The binder covers a helical surface on the core-binding domain of the tyrosine recombinase XerD from Leptospira interrogans serogroup Icterohaemorrhagiae serovar Lai. This surface mixes aromatic and aliphatic side chains with polar ones, and the binder is a nanobody of 124 residues. All structures and binding outcomes here come from computation, not from experiment.

Target sequence: SSHNNLLQNFQEYLSVEKGLSDNSIYSYGYDLNKFKNFLEKEHIDFLKVQADDIMRFLNEEKDRKISSKTIAREVVAIRQFYKFLK

Starting nanobody: QVQLVESGGGLVQAGGSLRLSCAASGFSLSDYDMAWFRRAPGKEREFVAAINSGGFWTFYTDSVKGRFTISRDHAKNTVSLQMNSLRPEDTAVYYCAALKPGRDLHDPENYDYWGQGTRVTVSA

Computed backbone of the complex, before any changes:
Amino acid sequence: SSHNNLLQNFQEYLSVEKGLSDNSIYSYGYDLNKFKNFLEKEHIDFLKVQADDIMRFLNEEKDRKISSKTIAREVVAIRQFYKFLK
Amino acid sequence: QVQLVESGGGLVQAGGSLRLSCAASGFSLSDYDMAWFRRAPGKEREFVAAINSGGFWTFYTDSVKGRFTISRDHAKNTVSLQMNSLRPEDTAVYYCAALKPGRDLHDPENYDYWGQGTRVTVSA
């Protein structure tokens, strides 16, 4: 798909430049996949995400009673990805 | 009834190639991370490769990196393993398995569904 190349480049970055383990990278992928599914459901382009879109995702997670620890991890994964794209 | 069925195994000379396929029935693979494990004679199952449910990240055990490629096809509801540059030590029964996302992908006990396996023999 159109997003896969960007995500593959991020995986390489986490592995090669950050030296993260497969389990750590897998955890990033799990969190990013949840966000990606939200964006697809909302018809939001991965490259045009706004802060309000991220807040809506996190509020939906909170409404689903996702723990604050998990939400914090999701925030880190999303922030690191968009920082990487810059 | 949920079922995973592997195919594509066989006998091949060292340096050759095989493509394994795993077809799912009774459920959509789109909700699962998919993996291949293998069991060599006298050994425990070992992780070979995995692809996440989103299809964007793949993981490989070190001994197969650069030689094996995992892929999935949502339209056909299948996952495949392309095996190139095969070596005698790749000889094993290969198993396809499905994992709900978020669990340790290297632990076979986390996998909900397993195929029956397909035998790959690599002759010297």

Residues are numbered sequentially along each chain, not by an antibody scheme. In the starting model, binder W57 in CDR2 lies over target G29, among L7, F10, Q11, L14, I25, Y28 and L32, with binder F56 and F59 on either side. Nearby, target Y26 meets all three binding loops, through D33 of CDR1, F59 of CDR2, and G102 and L105 of CDR3. Each variant is made from, and compared with, the best design so far, called the reference.

## Variant 1: G54D and P101G

With G54D in CDR2 and P101G in CDR3, predicted binding is essentially unchanged. The new aspartate rests against target N33 and forms a salt bridge with K36, while binder D104 and L105 gain hydrogen bonds to target N23. However, the proline's packing against target Y30 is lost, as is the hydrogen bond from binder W57 to the backbone of target L7. Gains and losses may cancel, and the starting design remains the reference.

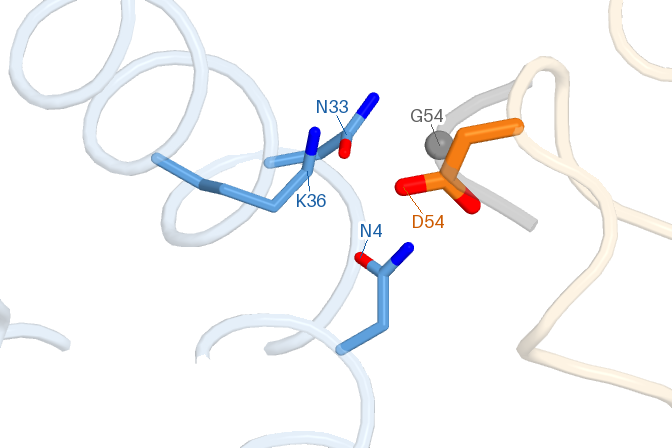
G54D is shown with target N4, N33 and K36, with the old side chain in gray, the new one in orange and target residues in blue. Each close-up shows one of several predicted models, with close polar atoms joined by dashes; only those that persist from model to model count as bonds in the text.

## Variant 2: D33R

The single CDR1 replacement D33R makes the modelled interaction much weaker. In the reference, the aspartate lies against target Y26 and hydrogen-bonds to it, whereas the variant cannot be placed reliably on the target. A short carboxylate is a good acceptor for a tyrosine hydroxyl, and the long, positive arginine probably cannot fill that role. D33 stays.

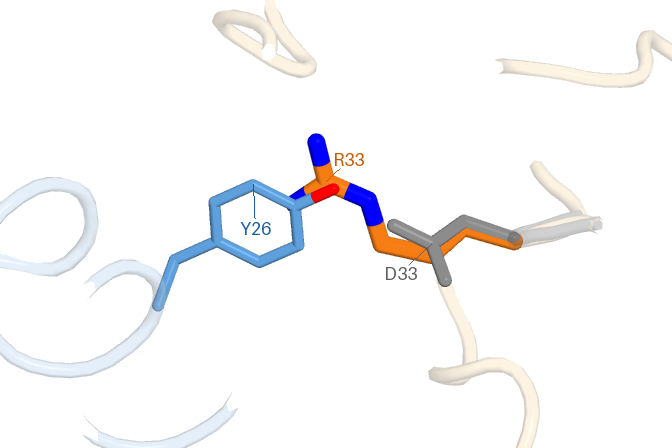
D33R is shown beside target Y26, with the variant superimposed on the reference pose.

## Variant 3: G55S, W57Y and F59V

When CDR2 receives G55S, W57Y and F59V, predicted binding is reduced. Binder G55 only grazes target N4, but W57 fills the site around target G29, and F59 covers target D22, I25 and Y26. Shrinking both aromatic residues plausibly removes nonpolar contact, although the variant's pose is too uncertain to confirm this. None of the replacements is kept.

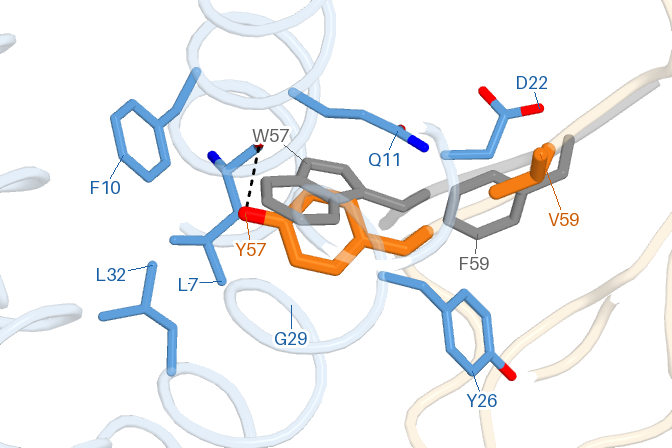
W57Y and F59V are shown with target L7, F10, Q11, D22, Y26, G29 and L32.

## Variant 4: S28T, W57R and G102L

Combining S28T, W57R and G102L, one in each loop, is expected to hurt severely. No dependable binding geometry emerges. In the reference, binder S28 has no lasting target contact, and G102 bonds to target Y26 through its backbone. W57R is a likely cause because it brings a charge into a largely hydrophobic site, but this variant does not isolate it. The reference stands.

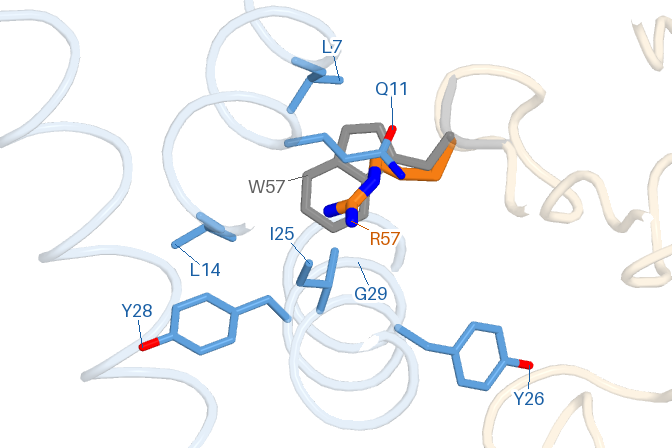
W57R is overlaid on the reference pose, among target L7, Q11, L14, I25, Y26, Y28 and G29.

## Variant 5: F56Q and G102L

The modelled interface deteriorates sharply with F56Q in CDR2 and G102L in CDR3. The ring of binder F56 normally lies across target L7, G29, N33 and K36, and a flexible, polar glutamine may cover that surface poorly. The model finds no clear placement, and this comparison alone cannot divide the loss between the two replacements. The variant is set aside.

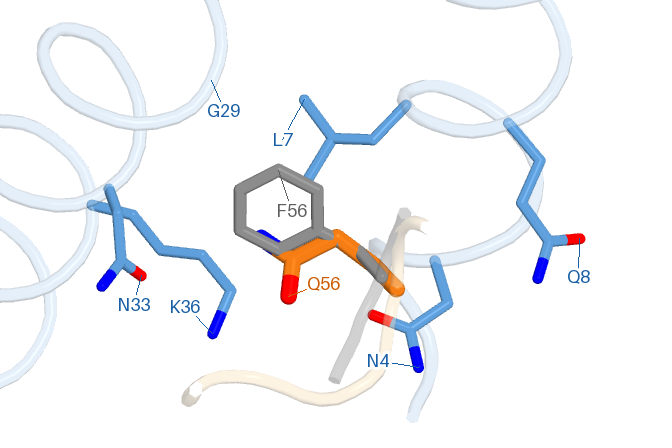
F56Q is overlaid on the reference pose, near target N4, L7, Q8, G29, N33 and K36.

## Variant 6: T58Q, K100R and G102L

T58Q in CDR2, together with K100R and G102L in CDR3, greatly improves predicted binding. Binder L102 keeps the backbone hydrogen bond to target Y26 and adds side-chain packing against S27 and Y30, which glycine cannot supply. Binder Q58 retains its backbone bond to target Q11 and gains a hydrogen bond to Q8. R100, like the lysine before it, only brushes target Y26. Further hydrogen bonds join binder F56 to target Q8, and binder D104 and L105 to target N23.

The leucine's packing is an attractive explanation, though the gain belongs to the set. Its presence here also suggests that the losses in variants 4 and 5 arise from their other replacements. This variant becomes the reference.

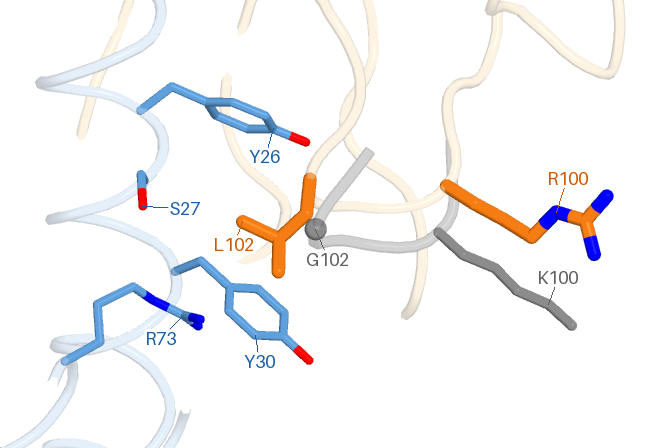
G102L and K100R are shown with target Y26, S27, Y30 and R73.

## Variant 7: N52M and W57F

After N52M and W57F in CDR2, the modelled interaction gets stronger. Binder N52 scarcely reaches target G29, whereas the longer, nonpolar methionine settles against Y26, G29 and Y30. F57 preserves most of the tryptophan's packing but gives up target L7 and L32, including the backbone hydrogen bond to L7. Binder F56 gains contact with target F46, and the hydrogen bonds to target Q8 disappear.

A better nonpolar fit may outweigh the lost bonds, although neither replacement is tested alone. Both pass into the new reference.

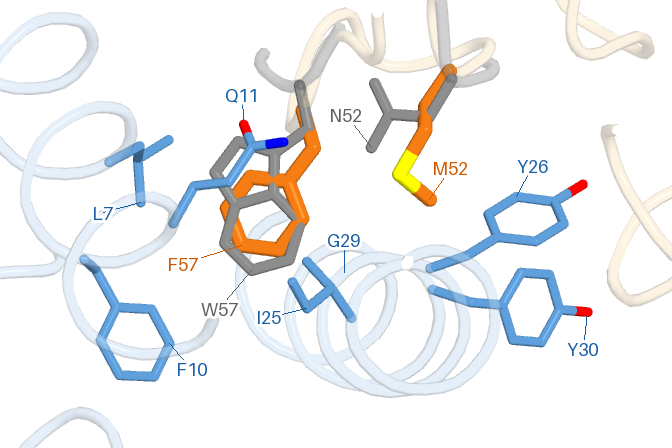
W57F and N52M are shown with target L7, F10, Q11, I25, Y26, G29 and Y30.

## Variant 8: F57W, R103P and N110G

The reversal F57W, accompanied by R103P and N110G in CDR3, is expected to hurt. Tryptophan recovers its hydrogen bond and packing with target L7, and P103 leans on target Y26, which the arginine hardly meets. Position 110 has no stable contact in either form. Binder F56 trades its contact with target F46 for a backbone bond to Q8. These contacts do not explain the decline, and the reference is retained.

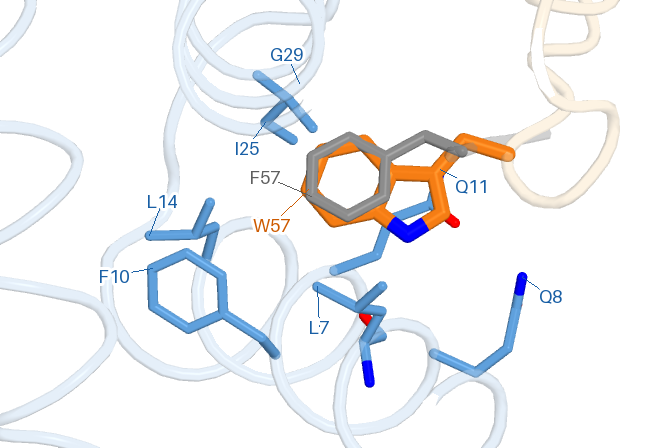
F57W is shown with target L7, Q8, F10, Q11, L14, I25 and G29.

## Variant 9: D33S and F57Y

Predicted binding is greatly reduced by D33S in CDR1 with F57Y in CDR2. The variant has no well-defined position on the target. Serine may be too short to reproduce the aspartate's bond to target Y26, and tyrosine may push a hydroxyl into the nonpolar site around target F10 and I25. Either explanation agrees with the earlier results, and both replacements are dropped.

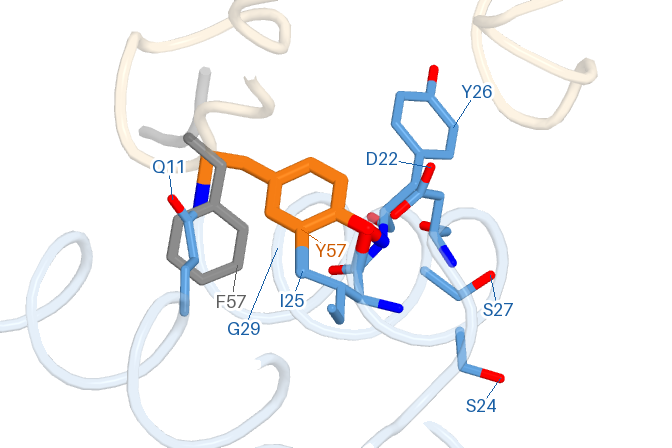
F57Y is shown with target Q11, D22, S24, I25, Y26, S27 and G29.

## Variant 10: F57P, R100G and L105D

With F57P in CDR2 and R100G and L105D in CDR3, the modelled interface deteriorates badly. No trustworthy complex is obtained, so the old contacts are the only guide. Proline removes the aromatic ring over target G29 and constrains the backbone, while aspartate puts a charge where binder L105 meets target Y26. R100 makes little contact, but glycine could loosen its loop. The variant is discarded.

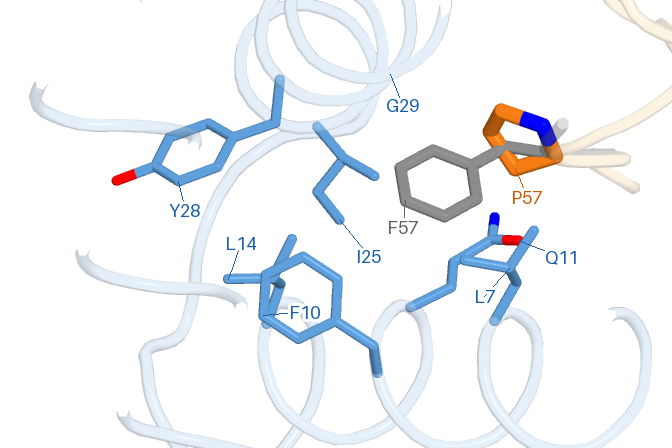
F57P is superimposed on the reference pose, among target L7, F10, Q11, L14, I25, Y28 and G29.

## Variant 11: F57L, Q58N and D104N

The modelled interaction becomes far weaker with F57L and Q58N in CDR2 and D104N in CDR3. Binder N58 and N104 preserve the hydrogen bonds to target Q11 and N23, respectively. L57, however, reaches only target Q11 and G29, losing F10, L14, I25 and Y28, and binder F56 exchanges target L32 and F46 for N4. The likeliest reading is that position 57 needs the breadth of a ring as well as hydrophobicity. Nothing is carried forward.

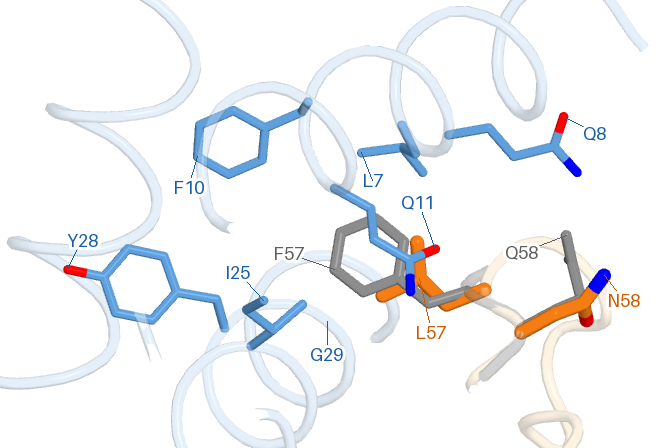
F57L and Q58N are shown with target L7, Q8, F10, Q11, I25, Y28 and G29.

## Variant 12: L29F

L29F in the binder's CDR1 leaves predicted binding about where it is. Neither leucine nor phenylalanine holds a contact with the target, so the extra bulk presumably adds nothing to the interface. The reference keeps L29.

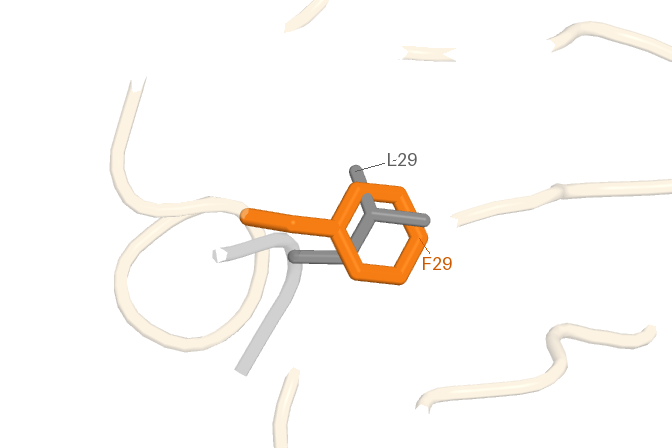
L29F is shown with no target residue near enough to be drawn.

## Variant 13: M52Y, D104Q and L105N

M52Y in CDR2, with D104Q and L105N in CDR3, is expected to hurt considerably. The nanobody's placement becomes uncertain. A rigid tyrosine may not fit where methionine bends against target Y26, G29 and Y30. The other replacements alter the segment that bonds to target N23 and withdraw a nonpolar partner from Y26. Any of these effects could contribute, and the reference stands.

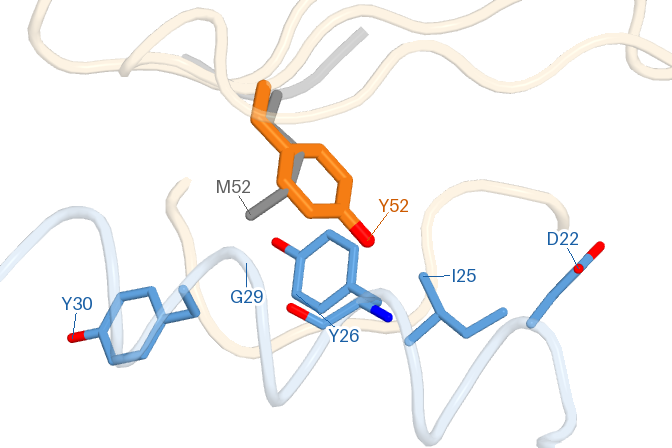
M52Y is shown with target D22, I25, Y26, G29 and Y30.

## Variant 14: Q58T

When Q58T restores the original CDR2 residue, the modelled interface holds roughly steady. Both residues bond to target Q11 through the backbone, which probably explains why the side chain matters little. Q58 is retained. Its bond to target Q8 is already absent from this reference, so the comparison does not settle its contribution in variant 6.

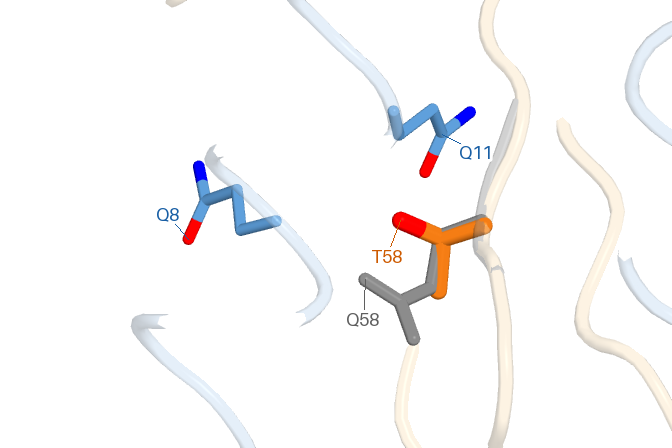
Q58T is shown with target Q8 and Q11.

## Variant 15: G54S

With the single CDR2 replacement G54S, the modelled interface improves. Glycine only skims target N33, whereas serine sits against it. The gain comes despite lost contacts between binder F56 and target F46, and between binder F57 and target L14. A small polar side chain appears to suit this polar spot. Aspartate also reaches N33 in variant 1 without a net gain, but P101G clouds that comparison. S54 joins the reference.

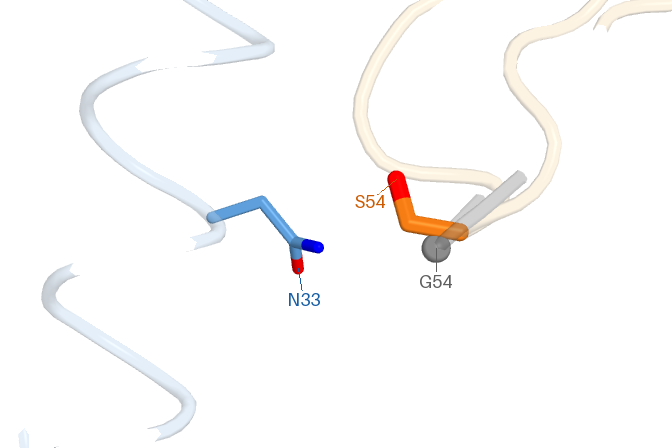
G54S is shown beside target N33.

## Variant 16: D33S, F57W and F59I

D33S in CDR1, combined with F57W and F59I in CDR2, sharply reduces predicted binding. The model yields no convincing arrangement of the two proteins. Binder D33 and F59 both contact target Y26 in the reference, so replacing them together may undo its enclosure. Tryptophan occupies position 57 in earlier well-defined complexes and is less likely to account for so large a loss. The variant is not adopted.

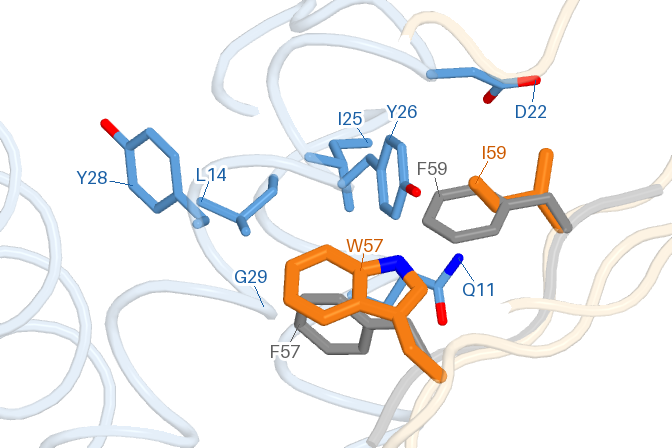
F57W and F59I are overlaid on the reference pose, with target Q11, L14, D22, I25, Y26, Y28 and G29.

## The resulting design

The best design is variant 15, which carries N52M, G54S, W57F, T58Q, K100R and G102L. Its predicted binding is greatly improved over the start, and its interface is modelled with confidence.

Final nanobody: QVQLVESGGGLVQAGGSLRLSCAASGFSLSDYDMAWFRRAPGKEREFVAAIMSSGFFQFYTDSVKGRFTISRDHAKNTVSLQMNSLRPEDTAVYYCAALRPLRDLHDPENYDYWGQGTRVTVSA

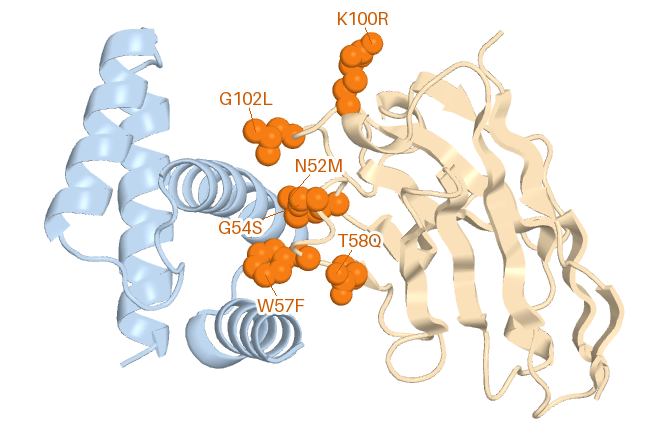
The final complex is shown with the target in pale blue, the binder in pale orange and the side chains that differ from the start as orange spheres.

The predictions favor a binder that lays aromatic rings over target G29, where the absence of a side chain leaves room on the helix. In CDR2, this means phenylalanine at 57, flanked by F56 and F59, with a flexible nonpolar methionine at 52 and a small serine at 54 against target N33. Tryptophan also fits at 57, and position 58 accepts threonine or glutamine.

They also favor surrounding target Y26, with binder D33 and the backbone of L102 supplying hydrogen bonds and M52, F59, L99 and L105 supplying nonpolar surface. Binder P101 and L102 cover target Y30, while D104 and the L105 backbone bond to target N23, and H106 to target D22.

The clearest replacement to avoid is arginine at 33. Evidence from combined replacements also argues against serine at 33, against arginine, proline, leucine or tyrosine at 57, against smaller aliphatic residues at 59, against tyrosine at 52, and against polar side chains at 56 or 105.